# Mutating a nanobody against an anti-anti-sigma factor

The surface this nanobody covered on its target, an anti-anti-sigma factor from Streptomycetaceae, was mostly helical: a patch of leucine, isoleucine and valine side chains with polar residues alongside.

Target sequence: MSTQHDAPGDPLAGELPRIVAPHGDLDADTLGPLRHALTEAADAGQVVVLDARGITFADSSFLNLLLSTHQRTDLRVAAVPPQLARLLRIVGVDQVLKVYTTAEEALTA

Starting nanobody: QLQLVESGGGLVQAGGSMRLSCAASRNIDNFLGGWHRQAPGKQRELVAIIVSERISYADSVKGRFTISRDNTKNTVYLQMNSLKVEDTAVYYCAAVDPSRVERYWGQGTQVTVSS

Predicted complex (target, then binder):
């Protein structure tokens, strides 16, 4: 018979994964909101799941942000569209980052 | 068309240092730079990448290798210190054009670390 009671409360919210799902083209001009969200999660020590499904274009500014976030916290990248996946692969970033087929897989890793 | 030529490889004793150079045939300011290596019987693996000012290394070389670039010479470098026998491989320079999603390789340069 289990005697386990409740999970920790809100003071431990920083330990819960944070899901961030940007949409559209991501470049130096449009990256601000994503940069803010990732910085906030990293400052809180959160696991971050980046759901990449809605990203239509990304350049070196986006890759730079991913690498920076990876160096600061547990970043998991999920649902990467085919064109972006090819960019990650040919640069080699996929060998540095944790990449998952789905956000569900990334959440349970 | 972009051509990459590696140089600086050779034989070195374990514990030694070596600097590889990768000269590009034209301006590569907008390219992402990297070094990869392939040991005998193994797959080609990432060593280091440079994305603007952000640098990332394979775990096996962190603290020993340093990637850098000199845009005035269209050249990417790999400084390798505290070399180990396990670092023996053909080292390949890579440059990636992110706008075209195209990667260019050099011909490779052999690095052999003897005990």
């Amino acid at each position: 018979m289990s005697t386990q009671h409740d999970a920790p409360g809100d003071p431990l919210a920083g330990e819960l994964p944070r899901i961030v799902a940007p949409h559209g083209d991501l470049d130096a001009d449009t990256l601000g909101p994503l940069r803010h969200a990732l910085t906030e999660a990293a400052d809180a020590g959160q696991v971050v799941v980046l759901d990449a499904r809605g990203i239509t274009f990304a350049d070196s500014s986006f890759l730079n942000l991913l690498l920076s976030t990876h160096q600061r916290t547990d970043l998991r990248v999920a649902a990467v569209p085919p064109q972006l996946a090819r960019l990650l692969r040919i640069v080699g970033v996929d060998q540095v980052l944790k990449v998952y087929t789905t956000a569900e897989e990334a959440l349970t890793a | 068309q972009l051509q990459l030529v590696e140089s600086g490889g050779g034989l070195v004793q374990a514990g030694g240092s070596m600097r590889l150079s990768c000269a590009a045939s034209r301006n590569i300011d907008n390219f992402l730079g990297g070094w990869h290596r392939q040991a005998p019987g193994k797959q080609r693996e990432l060593v280091a990448i440079i994305v603007s000012e952000r640098i990332s290394y394979a775990d096996s070389v962190k603290g020993r290798f340093t990637i850098s670039r000199d845009n005035t010479k269209n050249t990417v470098y790999l400084q390798m210190n505290s070399l180990k026998v396990e670092d023996t491989a053909v080292y390949y320079c890579a440059a990636v054009d992110p706008s075209r999603v195209e990667r260019y390789w050099g011909q490779g340069t052999q690095v052999t670390v003897s005990s």

Nothing was measured in a lab: every structure was predicted, and every outcome was judged from the computed interface. Each variant was compared with its parent, the best design up to that point. Numbering runs sequentially along each chain, without an antibody scheme.

## Pro98Arg

The binder's Pro98, in CDR3, only grazed target Leu87. Taken on its own, Pro98Arg appeared to strongly disfavor binding in the prediction. No reliable pose emerged, perhaps because a long, charged side chain fitted poorly beside that leucine.

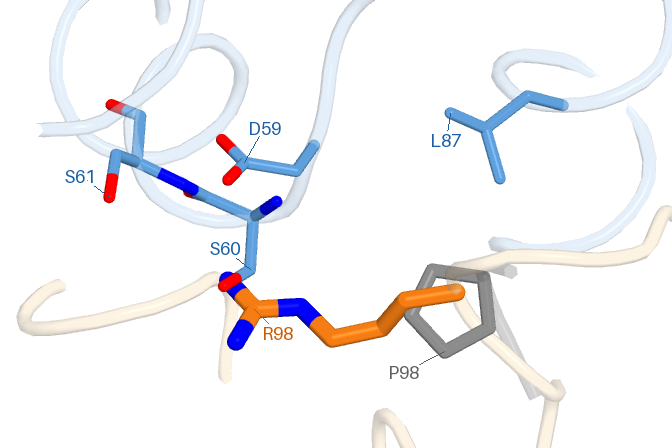
Pro98Arg overlaid on the parent's pose, with the old side chain gray, the new one orange, and target Asp59, Ser60, Ser61 and Leu87 blue. Only one of the repeated predictions is pictured each time, with dashes for its possible hydrogen bonds; some don't hold up in repeat predictions, and the text doesn't count them.

## Pro98Thr and Arg103Trp

This variant put threonine at 98 and tryptophan in place of CDR3's Arg103, which lay against target Ile90 and hydrogen-bonded to its backbone. It was a far worse predicted binder than the parent. Its placement was uncertain, and neither mutation could be singled out.

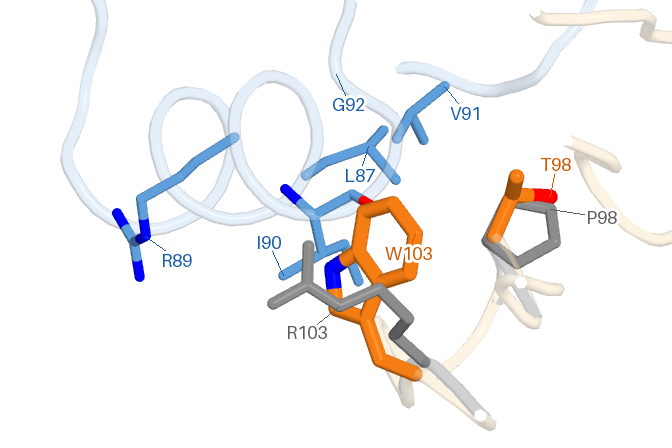
Pro98Thr and Arg103Trp overlaid on the parent's pose, near target Leu87, Arg89 and Ile90.

## Val51Ile and Arg100Asp

CDR2's Val51 touched target Asn64 and Leu67, with a backbone hydrogen bond to the former, while CDR3's Arg100 brushed target Arg86. Applied together, Val51Ile and Arg100Asp were predicted to be highly detrimental to binding. Without a dependable pose, extra bulk and charge reversal both remained possible causes.

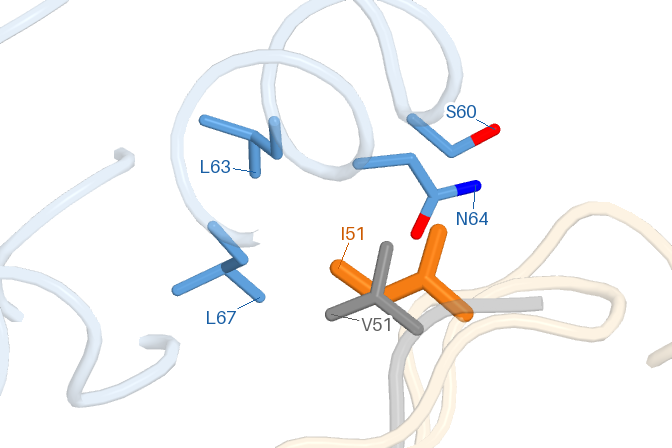
Val51Ile beside target Ser60, Leu63, Asn64 and Leu67.

## Leu32Arg and Ile55Val

CDR1's Leu32 rested on target Val91, and CDR2's Ile55 made a backbone hydrogen bond to target Gln71. The variant with Leu32Arg and Ile55Val performed far worse than the parent in the model, and found no convincing pose. Valine keeps the same backbone groups, so suspicion fell on the arginine, though it was not tested alone.

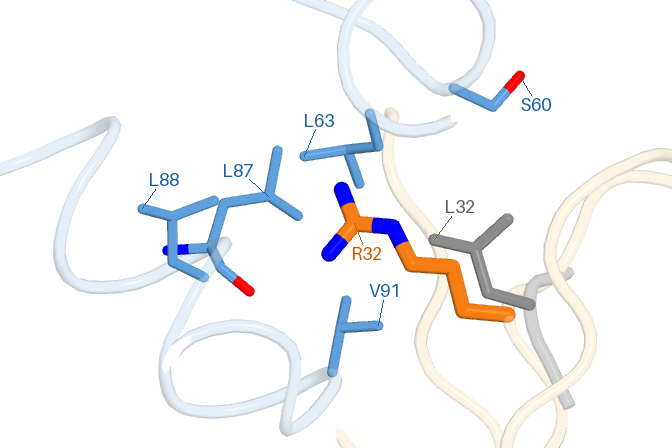
Leu32Arg overlaid on the parent's pose, near target Ser60, Leu63 and Val91.

## Val51Gln

Here only the binder's Val51, next to target Asn64 and Leu67, was changed. On its own, Val51Gln appeared to weigh heavily against predicted binding. The complex was unresolved, but a longer, polar side chain plausibly made a poor partner for the leucine.

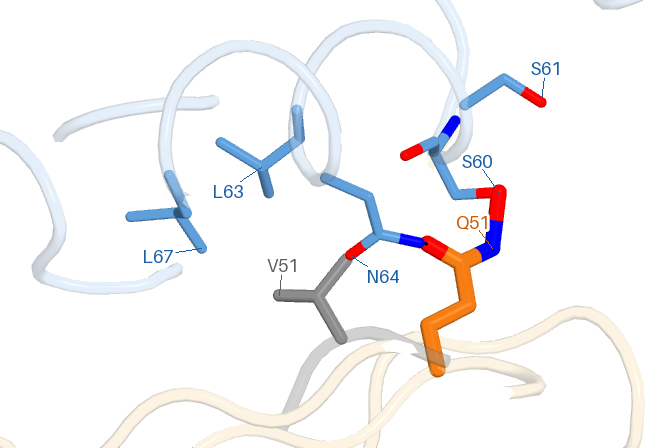
Val51Gln with target Leu63, Asn64 and Leu67.

## Ile49Lys

CDR2's Ile49 sat against target Leu67, Val91 and Val93. The Ile49Lys variant was a much poorer predicted binder than the parent. It could not be placed reliably, probably because burying a charge among three hydrophobic side chains is costly.

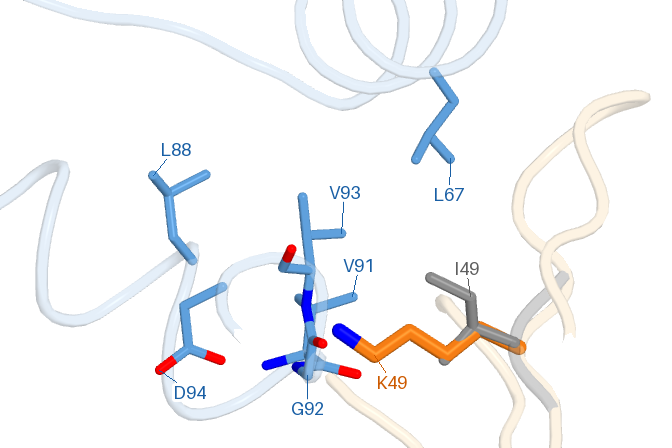
Ile49Lys overlaid on the parent's pose, near target Leu67, Val91 and Val93.

## Leu32Asp

Aspartate replaced the binder's Leu32, which leaned on target Val91. Leu32Asp was predicted to be highly beneficial for binding, and this variant became the parent.

Asp32 kept the Val91 contact and added a hydrogen bond to target Ser60. In CDR2, Val51, Ser52 and Arg54 gained contacts with target Leu63, Asn64 and Leu67, respectively. A short carboxylate pairs well with a serine hydroxyl, and that anchor may have helped seat the neighboring loop.

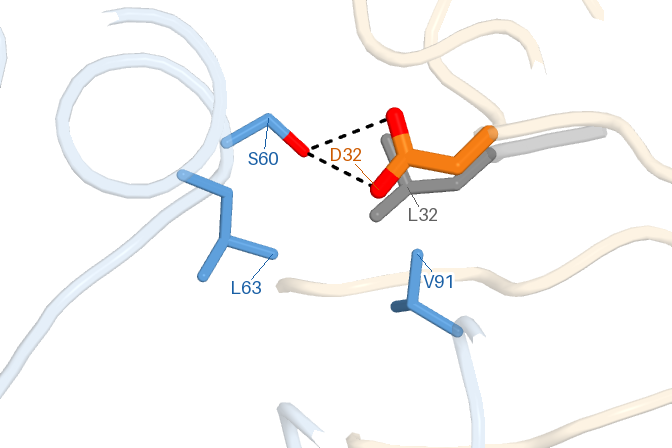
Leu32Asp with target Ser60, Leu63 and Val91.

## Val96Leu

The binder's Val96, in CDR3, nestled against target Ile90 and Val91. The Val96Leu variant performed far below its parent in the prediction. No trustworthy pose resulted; since both side chains are hydrophobic, size or shape was the likely problem.

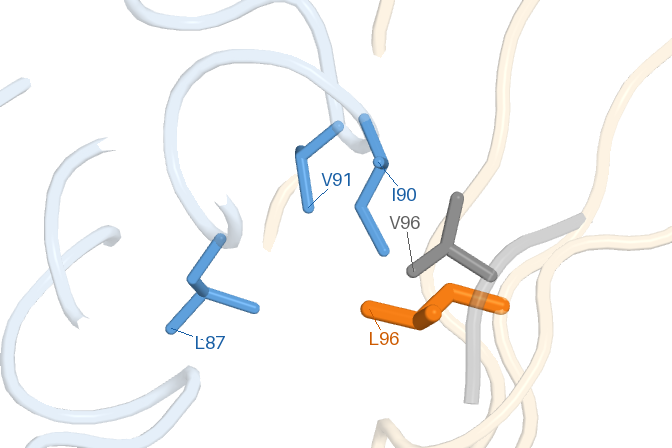
Val96Leu overlaid on the parent's pose, near target Leu87, Ile90 and Val91.

## Ile49Lys and Arg54Lys

In this parent, Ile49 touched target Val93, while Arg54 lay along target Asn64, Leu67 and Ser68 and hydrogen-bonded to Ser68 and Gln71. Taken together, Ile49Lys and Arg54Lys appeared to sharply disfavor modelled binding, leaving the pose uncertain. Lys49 had already fared badly alone, so the result said little about Lys54.

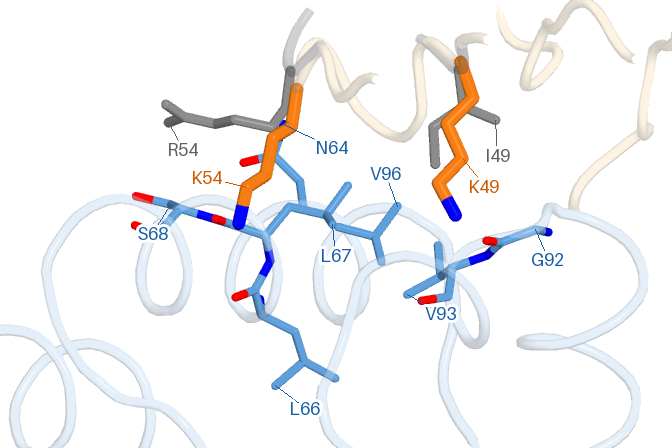
Ile49Lys and Arg54Lys overlaid on the parent's pose, near target Asn64, Leu67, Ser68 and Val93.

## Arg54Thr and Val101Leu

The same Arg54 became threonine, and leucine replaced CDR3's Val101, which touched target Arg86, Leu87 and Ile90 and made a backbone hydrogen bond to Arg86. This variant was a better predicted binder than the parent, and both mutations were carried forward.

Thr54 hydrogen-bonded to target Asn64 and touched Leu67 and Ser68. Leu101 kept the backbone bond and met target Gln83, Leu87 and Ile90. Hydrogen bonds from the binder's Val51 to Asn64 and Ser56 to Gln71 disappeared. Either mutation, or both, could have outweighed those losses.

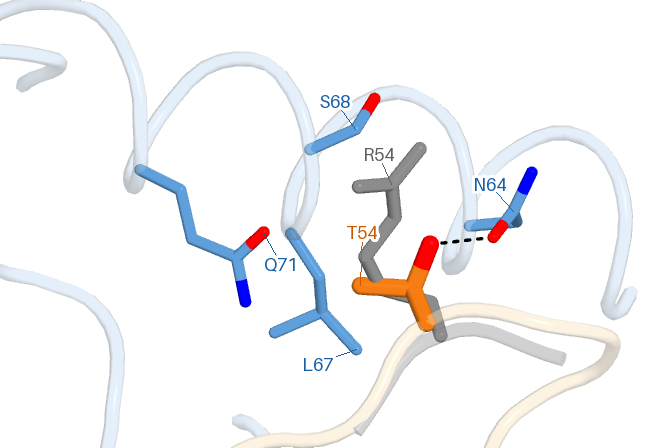
Arg54Thr with target Asn64, Leu67, Ser68 and Gln71.

## Leu101Glu

Glutamate next replaced the binder's Leu101, beside target Gln83, Leu87 and Ile90. Leu101Glu was predicted to be roughly neutral for binding, and leucine stayed. Glu101 retained the backbone bond to target Arg86 and formed a salt bridge with it, which may have offset the lost packing.

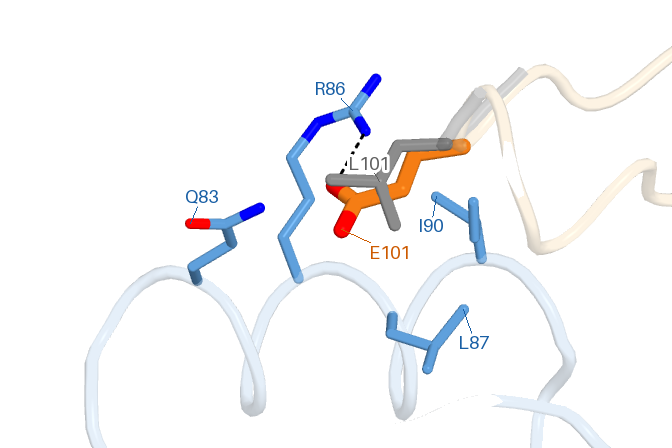
Leu101Glu with target Gln83, Arg86, Leu87 and Ile90.

## Arg103Phe

The binder's Arg103 now hydrogen-bonded to the backbone of target Arg89 and Ile90, and rested on Ile90. In the model, the Arg103Phe variant performed much worse than the parent. It had no reliable pose, perhaps because phenylalanine cannot donate those hydrogen bonds.

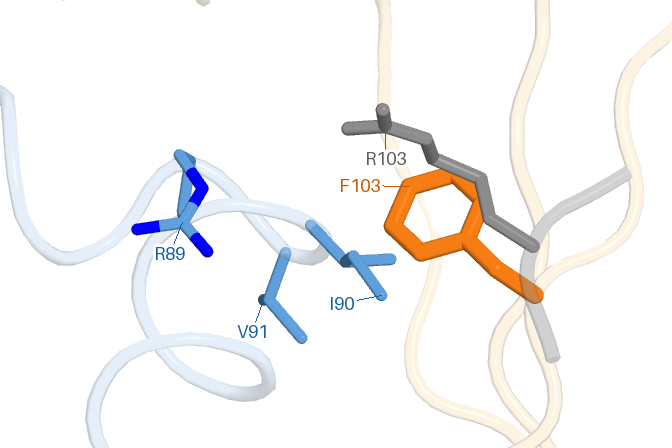
Arg103Phe with target Arg89, Ile90 and Val91.

## Val51Ser

The parent's Val51 contacted target Ser60, Leu63, Asn64 and Leu67. By itself, Val51Ser appeared to strongly disfavor predicted binding. The pose was again doubtful; small, polar serine probably offered the two leucines too little hydrophobic surface.

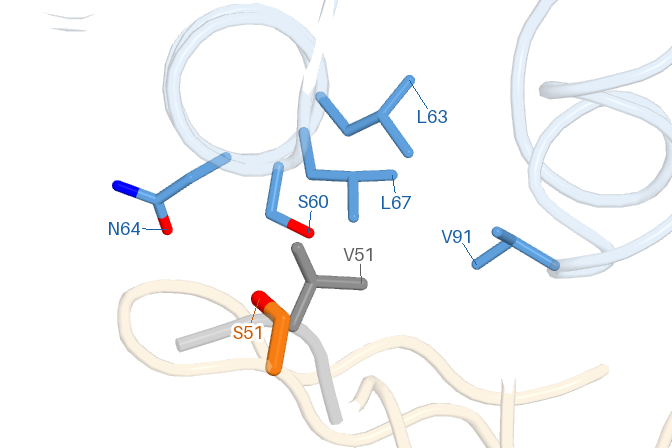
Val51Ser overlaid on the parent's pose, near target Ser60, Leu63, Asn64 and Leu67.

## Thr54His

The binder's Thr54 hydrogen-bonded to target Asn64 and touched Leu67 and Ser68. The Thr54His variant was a worse predicted binder than the parent. His54 contacted target Leu67 and Gln71 but lacked the Asn64 bond, a loss apparently not repaid when the binder's Val51 regained its backbone bond there.

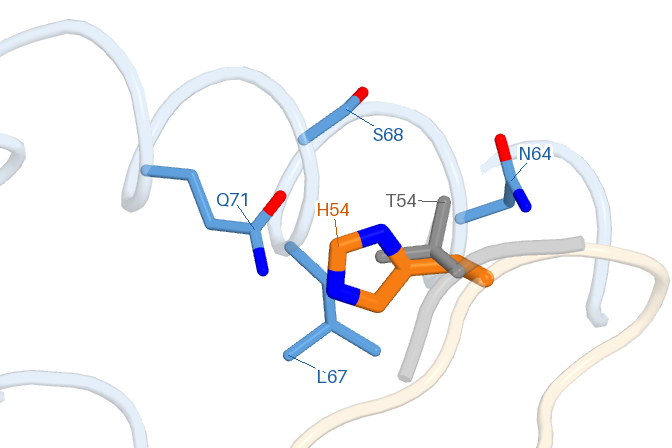
Thr54His with target Asn64, Leu67, Ser68 and Gln71.

## Thr54Lys

Lysine was also tried in place of Thr54, the partner of target Asn64. Thr54Lys was predicted to be detrimental to binding. Lys54 lay against target Asn64, Leu67 and Ser68 without a hydrogen bond. The binder's Val51 again recovered its backbone bond, but Val51, Ser52 and Leu101 each lost a packing contact. As with histidine, threonine's own bond seemed to be missed.

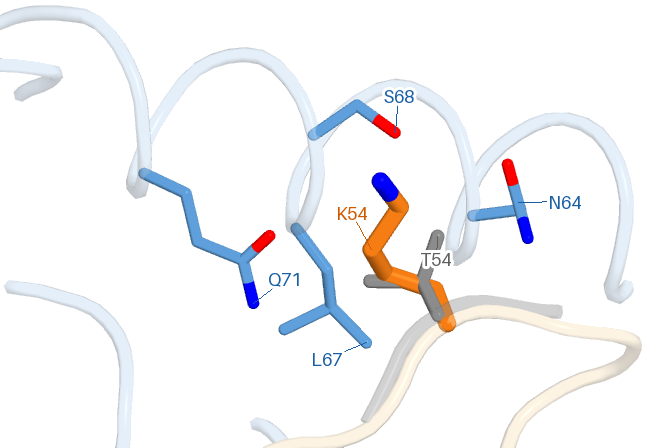
Thr54Lys with target Asn64, Leu67, Ser68 and Gln71.

## Pro98Val

The binder's Pro98 made only glancing contact with target Ser60 and Leu87. The Pro98Val variant performed better than the parent in the prediction and replaced it.

Val98 settled against target Asp59 and Leu87, and the binder's Thr54 added a backbone hydrogen bond to target Asn64. Binder residues 32, 51 and 101 lost contacts with target Val91, Ser60 and Gln83, respectively. A compact, branched side chain may have filled space that proline left open.

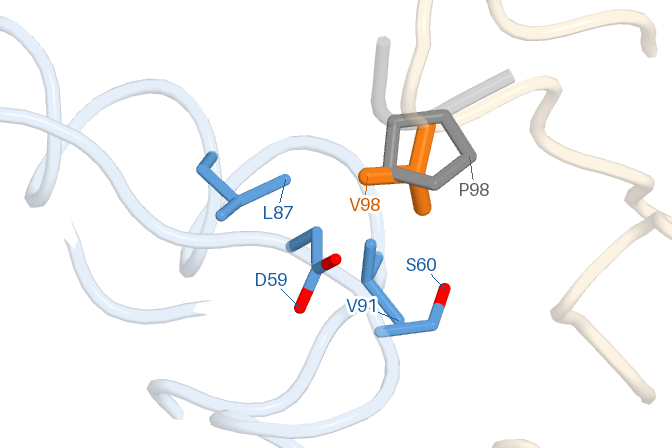
Pro98Val with target Asp59, Ser60, Leu87 and Val91.

## Thr54Leu and Val98Ala

The binder's Thr54 held target Asn64 through side chain and backbone and touched Leu67, while Val98 met target Asp59 and Leu87. Together, Thr54Leu and Val98Ala appeared to greatly weaken predicted binding.

Leu54 spread across target Asn64, Leu67, Ser68 and Gln71 without hydrogen bonds, and Ala98 scarcely reached target Ser60 and Leu87. Neighboring contacts shifted too, with the binder's Val51 and Ser52 gaining backbone bonds to Asn64. Both mutations removed plausible anchors, and their effects could not be separated.

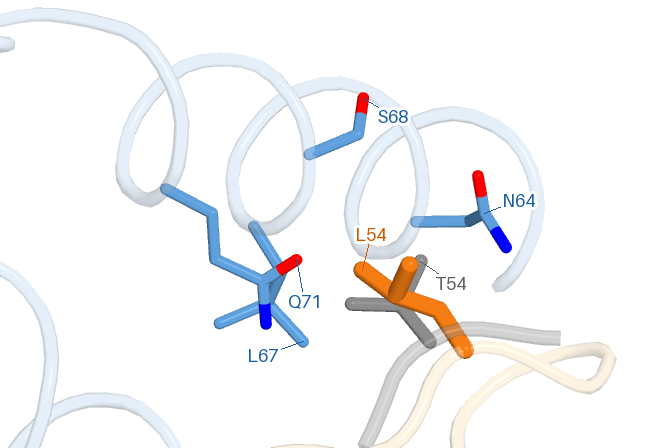
Thr54Leu with target Asn64, Leu67, Ser68 and Gln71.

## The resulting design

The best design carried Leu32Asp, Arg54Thr, Pro98Val and Val101Leu. Its interface was predicted with confidence and ranked far above that of the starting nanobody.

Final sequence: QLQLVESGGGLVQAGGSMRLSCAASRNIDNFDGGWHRQAPGKQRELVAIIVSETISYADSVKGRFTISRDNTKNTVYLQMNSLKVEDTAVYYCAAVDVSRLERYWGQGTQVTVSS

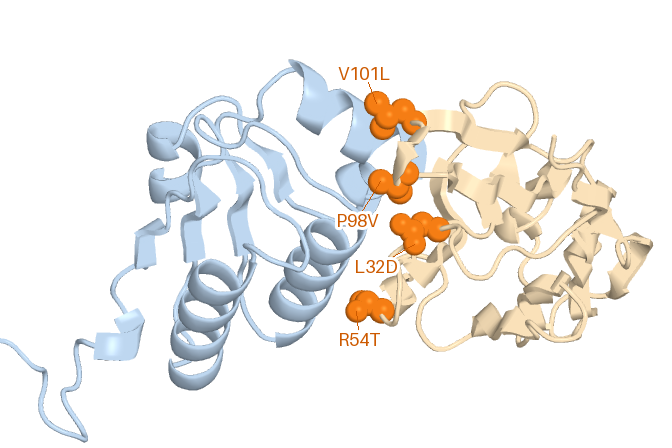
The final complex, with the target pale blue, the binder pale orange and the mutated side chains as orange spheres.

## What this target wanted

The predictions favored closely fitted hydrophobic side chains on the binder: Ile49 against target Val93, Val51 against Leu63 and Leu67, Val96 against Ile90 and Val91, and Val98 against Leu87. Around these, they favored hydrogen bonds from the binder's Asp32 to target Ser60, Thr54 to Asn64, and Arg103 to the backbone of Arg89 and Ile90. Binder position 101 was more forgiving, accepting either leucine's packing or glutamate's salt bridge.

On the binder, single mutations argued against positive charge at 49 or 98, polar side chains at 51, the larger leucine at 96, histidine or lysine at 54, and phenylalanine at 103.